Side-chain replacements in a nanobody against erythropoietin

The target is erythropoietin from Clupeocephala: MLQKTGRGLLALLLIVLEWTRPGLPTPLRPICDLRVLDHFIKEARDAEVAMKSCREGCSLSDSVTVPQTTVDFDVWEKKNALEQAQEVQSGLWLLQQALSLLRTSVTNTAMHSHIDNSIRNLLSINAVLRSLNIQEYTPPASTAGLEGTWRVSSATDLLQVHVNFLRGKVRLLLLDAQACQQDVS

The starting binder is a nanobody, numbered sequentially along its chain: QVQLVESGGGPVEAGGSLRLSCAASGRNLDKYGLAWFRQAPGKEREFLSVLTWFDGEISIADSVKGRFTMSRDPAKITVYLQMNGLKPEDTAVYYCAATRILRYPYYGDPSLYDDWGQGTQVTVSS

Here is the predicted structure of the unmutated complex.
Amino acid sequence: MLQKTGRGLLALLLIVLEWTRPGLPTPLRPICDLRVLDHFIKEARDAEVAMKSCREGCSLSDSVTVPQTTVDFDVWEKKNALEQAQEVQSGLWLLQQALSLLRTSVTNTAMHSHIDNSIRNLLSINAVLRSLNIQEYTPPASTAGLEGTWRVSSATDLLQVHVNFLRGKVRLLLLDAQACQQDVS
Amino acid sequence: QVQLVESGGGPVEAGGSLRLSCAASGRNLDKYGLAWFRQAPGKEREFLSVLTWFDGEISIADSVKGRFTMSRDPAKITVYLQMNGLKPEDTAVYYCAATRILRYPYYGDPSLYDDWGQGTQVTVSS
């Protein structure tokens, strides 16, 4: 049985893999084509919807640190490109840590593919950010005491933060990135 | 700054429908949330719905969910509020508003909105 999403996902994955692999000439930047991000956001929403319907085996075992998701365009526009990238990369790292804990906490096997896909998508976004010559982010040793963060204790709230961070700050970084605003040669 | 012009208000009978329009103009409209509010006589402004322009996402207040829908026409830079099953309690001045602060999941605080239209009156007779 072929799932329709499987064909679209394969095509998007091939595009992402092509742009994240070293050695390719790069007049086009596929993450700057927001259809890839839109697909990742759709998968994050699908995970959130599935979690809301989950009756057993879908608990988060401990509260987790998550990024703020509010987008204030005036505050954002006053940050330089390095500050913007570090904010997004810090948030992606926090979500990767939180989703990894969720993955080990959840025993419901139907949810595993959703969480695994979400983790893979975060890694893909990070790989693309590196390919745009955005400065490499060095994560802290732990999530404790990080400024500009907060805590959630439900799996549903974590997945909602995940959706909102992708649709907000990640999208905003890609829309405003100077590398994405250059003409394609 | 965004300029906002509402239209489409007027009298309507209970159970009827209206579609409100809000034409927006300004710079960088893709970095705004556009919202509908209403204010009945003697009441505070009430959030109805918001559309985030750069991704087209819509949130609708629970109080009107199922009766009101929001949409946009990107070519006209216009948002709409389709109001069905109107009741006398829906009588109010309806406002379009714009914000550059997108608080997920909550947009309903009027203090977030710096730009407002002049409003359009909707009057629902019993």

All structures and changes in binding described here are computed predictions, and none has been checked by measurement.

The first mutant changes the binder's Thr52 to Val in CDR2 and Tyr104 to Phe in CDR3. As a result, predicted affinity increases. Position 52 only grazes the target's Arg167 either way. Phe104 keeps the tyrosine's contacts with the target's Thr69, Asn164 and Arg167 and adds Gly168. A ring without a hydroxyl may fit more snugly, but neither replacement can be credited alone. Both enter the parent sequence, the best design so far, from which each new mutant is made.

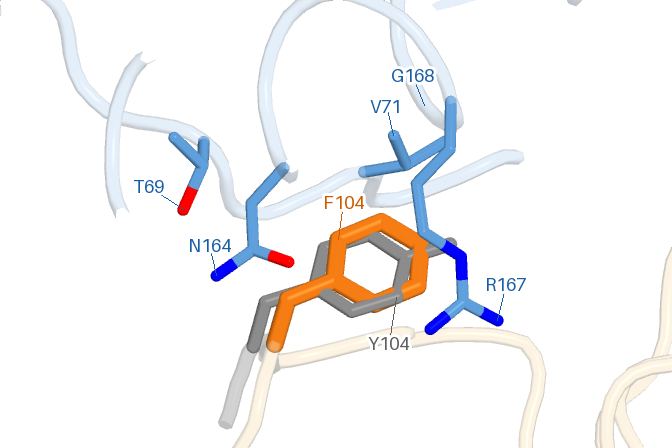
Tyr104 to Phe near the target's Thr69, Val71, Asn164, Arg167 and Gly168, with the old side chain gray, the new one orange and target residues blue. In every panel, a dashed line is a polar contact in that particular model; the text goes by what most predictions agree on, which may be fewer bonds.

Here Phe54 to Lys, in CDR2, is examined. Predicted binding is greatly diminished. The phenylalanine lies against the target's Phe73, Arg171 and Leu175, and lysine keeps only Leu175. It forms a salt bridge with the target's Asp176, but the binder's Lys31 loses its own, while the binder's Asp55 switches from Arg167 to Arg171. Rearranged charge pairs apparently cannot make up for the nonpolar contact of the ring. Phe54 stays.

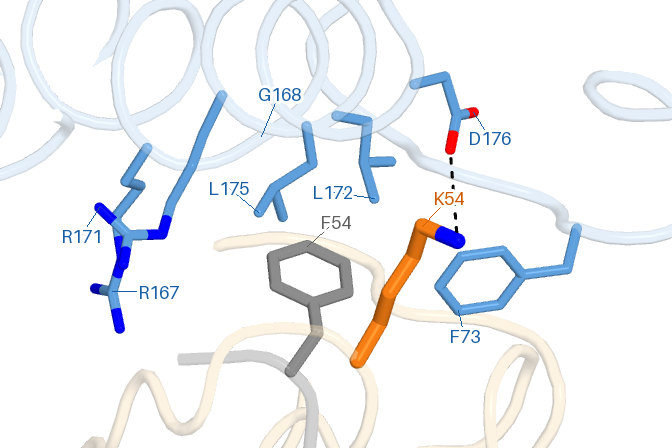
Phe54 to Lys, with target residues including Phe73, Arg171, Leu175 and Asp176.

Once Phe104 to Ser is introduced, the nanobody becomes a far weaker binder in the prediction. No reliable bound arrangement emerges, so new contacts cannot be described. Serine is probably too small to cover the target surface from Thr69 across to Asn164, Arg167 and Gly168. The replacement is dropped.

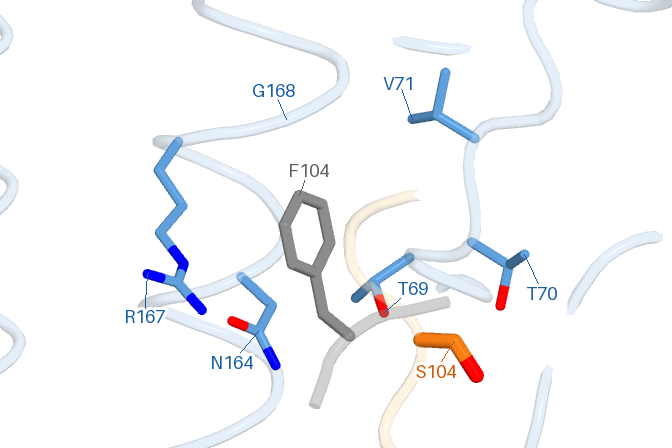
Phe104 to Ser, with target residues including Thr69, Asn164, Arg167 and Gly168.

It is Ile101 to Asn, in CDR3, that is evaluated next, and the mutant is predicted to bind more loosely than the parent sequence. Both side chains rest against the target's Asp72, and the binder's Phe104 even gains contact with Val71. The contacts do not explain the decline. Ile101 is retained.

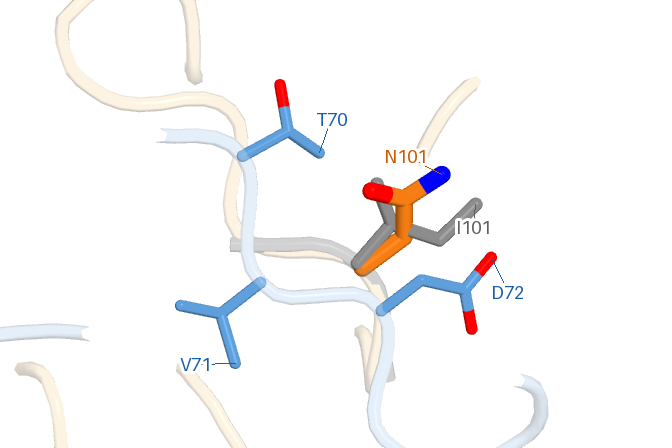
Ile101 to Asn beside the target's Thr70, Val71 and Asp72.

What Lys31 to Arg does, in CDR1, is boost predicted binding. Arginine preserves the contact with the target's Phe73 and the salt bridge with Asp176, gives up Leu172, and adds a salt bridge with Glu77. Its longer reach and broad charged tip plausibly suit a spot between acidic residues. Arg31 joins the parent sequence.

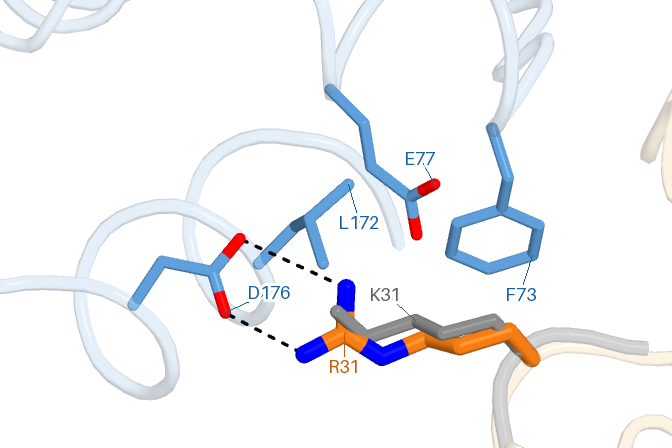
Lys31 to Arg among the target's Phe73, Glu77, Leu172 and Asp176.

The next mutant combines Arg100 to Lys with Phe104 to Leu, both in CDR3. As a result, computed affinity falls sharply. Lys100 keeps the backbone hydrogen bond and contact with the target's Phe73, as well as the salt bridge with Asp74, but loses the close fit against Asp74 and the bridge to Glu77. Leu104 still meets the target's Asn164 and Arg167, but not Thr69 or Gly168. Either loss could matter, and neither replacement is kept.

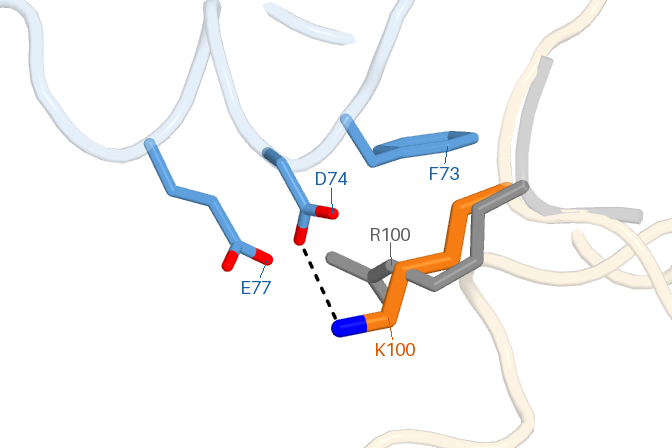
Arg100 to Lys beside the target's Phe73, Asp74 and Glu77.

Here Gly33 to Ala, in CDR1, is examined. Predicted binding is essentially unaffected. Neither residue makes lasting contact with the target, so the added methyl group seems tolerated without contributing. The parent sequence keeps Gly33.

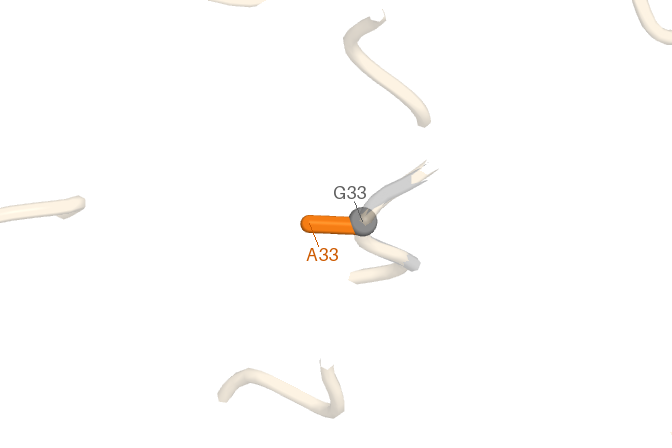
Gly33 to Ala, with no target residue near enough to be drawn.

Once Phe104 to Ile is introduced, the modelled binder becomes weaker. Isoleucine stays against the target's Asn164 and Arg167, but Gly168 is lost, and the snug contact with Thr69 gives way to a hydrogen bond involving the backbone. Being hydrophobic is apparently not enough here, and a flat ring may cover this surface better than a branched chain. Phe104 remains.

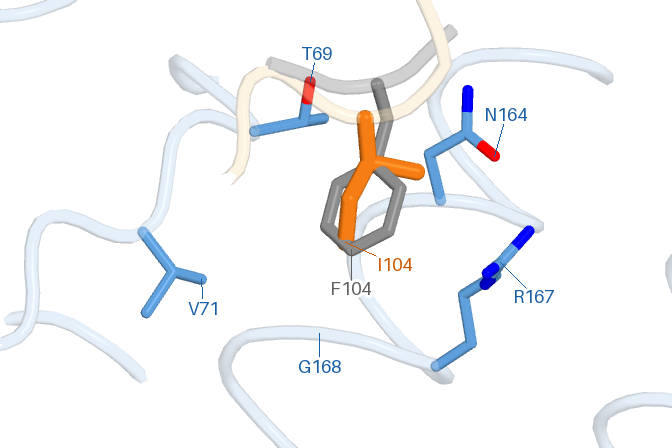
Phe104 to Ile near the target's Thr69, Val71, Asn164, Arg167 and Gly168.

It is Leu102 to Gly, in CDR3, that is now evaluated, and the result is a looser predicted binder than the parent sequence. The backbone hydrogen bond with the target's Val71 survives, but the side-chain contact with Phe73 disappears. The nanobody shifts, and its Arg31 and Phe54 also leave Phe73, picking up the target's Leu175 and Asp38, respectively. This suggests that leucine helps seat the binder around Phe73, and it is retained.

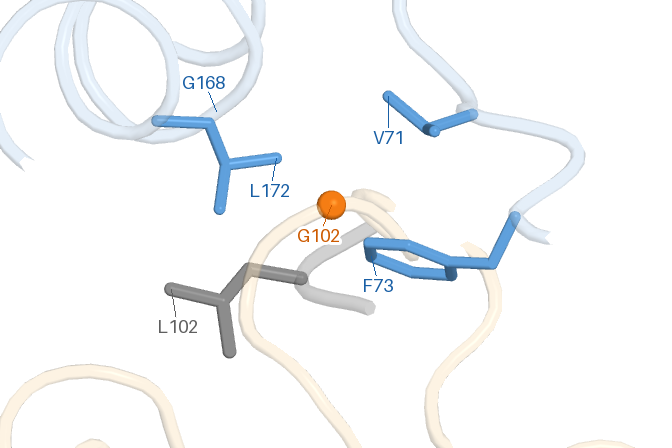
Leu102 to Gly, with the old binder laid onto the new pose, near the target's Val71, Phe73, Gly168 and Leu172.

What Pro105 to Gly does, also in CDR3, is strengthen predicted binding. Proline only brushes the target's Asn164, and glycine has no persistent contact, but the neighbouring Phe104 now reaches the target's Val71. A freer backbone may let the ring settle better. That contact also appeared with Asn101, however, so it is not a full explanation. Gly105 is carried forward.

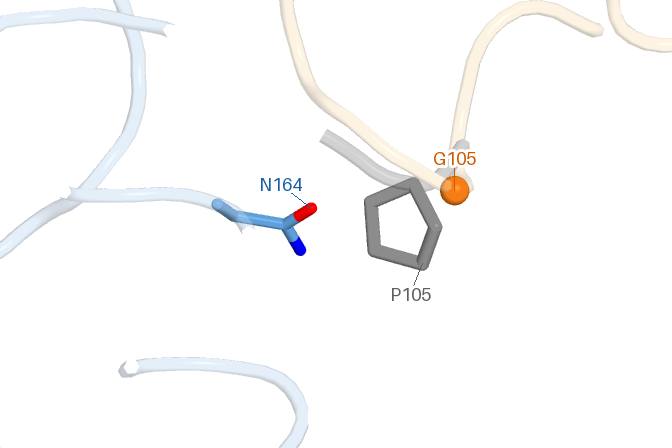
Pro105 to Gly beside the target's Asn164.

As a result of Phe104 to Lys, predicted affinity drops steeply. The ring's contacts with the target's Thr69, Val71, Asn164, Arg167 and Gly168 vanish, and a positive charge now sits close to Arg167. Repulsion probably compounds the lost contact, despite a new salt bridge from the binder's Glu57 to that arginine. The parent sequence is unchanged.

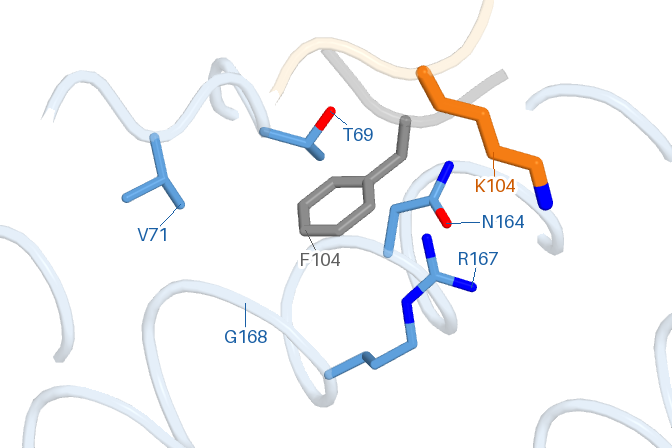
Phe104 to Lys near the target's Thr69, Val71, Asn164, Arg167 and Gly168.

Here Asp55 to Tyr in CDR2 and Leu102 to Tyr in CDR3 are examined together. Predicted binding is diminished. Tyr102 preserves the leucine's contacts with the target's Val71 and Phe73. Tyr55 stays against Arg171 and hydrogen-bonds to the backbone of Gly168, but gives up the salt bridge with Arg167. Nearby, the binder's Glu57 loses its bridge to Arg45 and its contact with Arg167, and Phe54 leaves Arg171. Disrupted charge pairing is a plausible cause, although the replacements are not tested separately. Both are dropped.

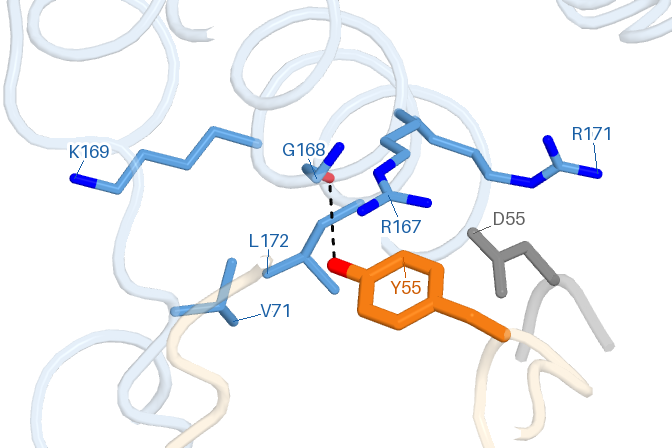
Asp55 to Tyr, with target residues including Arg167, Gly168 and Arg171.

Once Arg103 to Ala is introduced in CDR3, the nanobody is expected to be a weaker binder. Arginine lies along the target's Thr70, which alanine hardly reaches, and the binder's Phe104 loses Val71. The long side chain may steady this stretch of the loop even without a salt bridge. Arg103 stays.

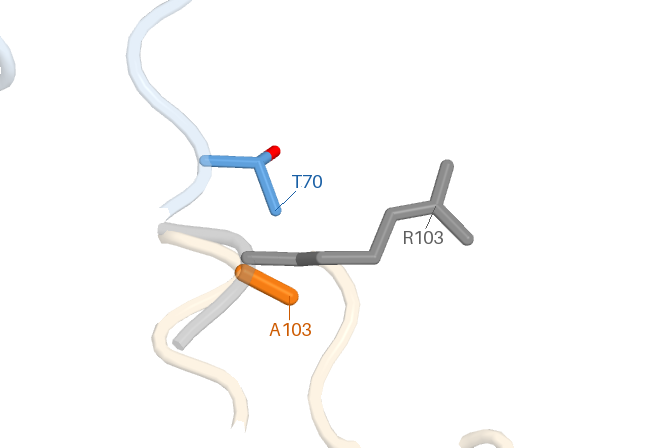
Arg103 to Ala beside the target's Thr70.

It is Arg103 to Gln that is evaluated next, and this mutant is predicted to bind more loosely than the parent sequence. Glutamine only skims the target's Thr69 and Thr70, and the binder's Leu102 no longer nestles against Val71. As with alanine, reduced contact at Thr70 accompanies a loss at a neighbouring position, suggesting that arginine supports the loop. It is again retained.

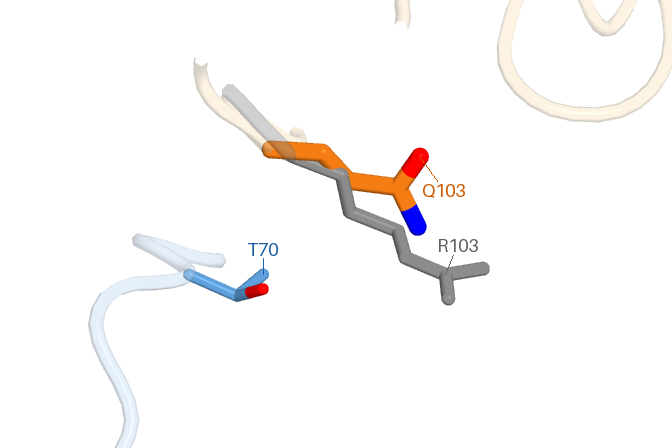
Arg103 to Gln beside the target's Thr70.

What Arg100 to Trp does is greatly reduce predicted binding. The mutant cannot be placed on the target with any certainty, so its contacts are unknown. A bulky, neutral ring cannot reproduce the arginine's salt bridges with the target's Asp74 and Glu77, which likely accounts for much of the loss. Arg100 is kept.

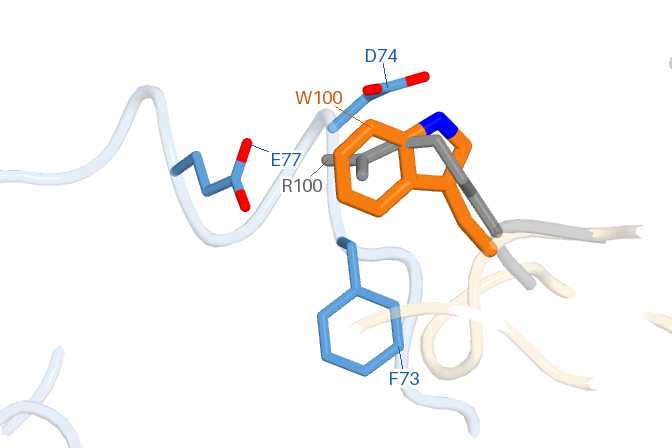
Arg100 to Trp, laid onto the earlier design's pose, beside the target's Phe73, Asp74 and Glu77.

As a result of Phe54 to Gln, computed affinity decreases. Of the ring's contacts with the target's Phe73, Arg171, Leu172 and Leu175, only Leu175 remains, and the binder's Phe104 loses Val71. Like lysine, glutamine seems a poor match for this largely nonpolar patch. Phe54 stays.

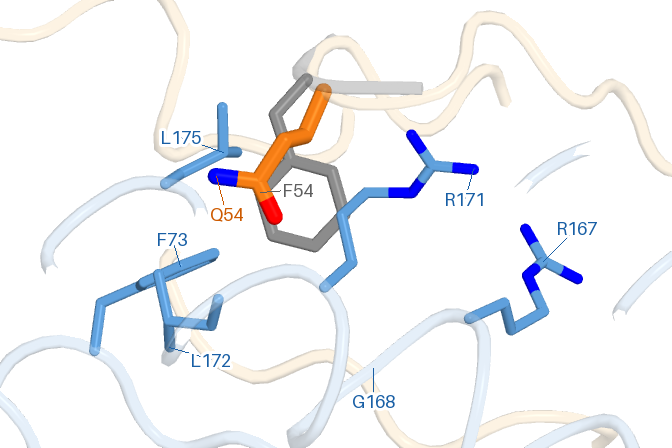
Phe54 to Gln, with target residues including Phe73, Arg171, Leu172 and Leu175.

The best design overall carries Lys31 to Arg, Thr52 to Val, Tyr104 to Phe and Pro105 to Gly. It is predicted to bind far better than the starting nanobody, with a confidently modelled interface. Its sequence is: QVQLVESGGGPVEAGGSLRLSCAASGRNLDRYGLAWFRQAPGKEREFLSVLVWFDGEISIADSVKGRFTMSRDPAKITVYLQMNGLKPEDTAVYYCAATRILRFGYYGDPSLYDDWGQGTQVTVSS

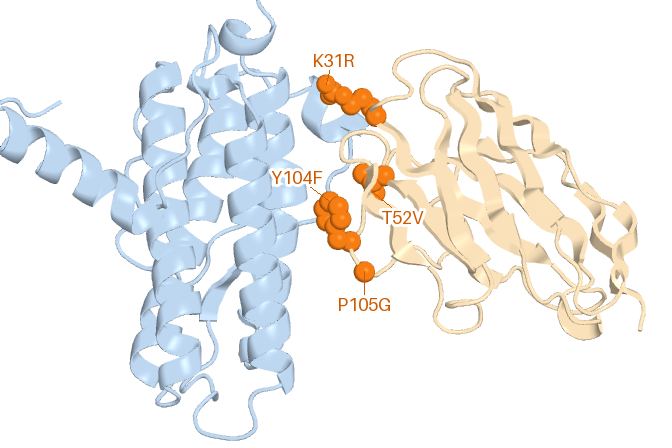
The final complex, with the target pale blue, the binder pale orange and the side chains that differ from the start as orange spheres.

The predictions favor a binder that surrounds the target's Phe73 with nonpolar surface, using an aromatic ring at binder position 54 and a substantial side chain such as leucine at 102. They also favor phenylalanine at 104, spanning the target's Thr69, Val71, Asn164, Arg167 and Gly168, with a flexible glycine after it. The backbones of Arg100 and Leu102 hydrogen-bond to the target's Phe73 and Val71, while Ile101 and Arg103 lie against Asp72 and Thr70.

Around this core, the favored charges complement the target. Arg100 pairs with the target's Asp74 and Glu77, and Arg31 with Asp176, although its bridge to Glu77 is absent from the final model. The binder's acidic Asp55 and Glu57 pair with the target's Arg167 and Arg45. The predictions disfavor polar or charged substitutes for the rings at 54 and 104, especially lysine, as well as a branched chain at 104, asparagine at 101, shortened side chains at 102 or 103, and a bulky neutral residue at 100.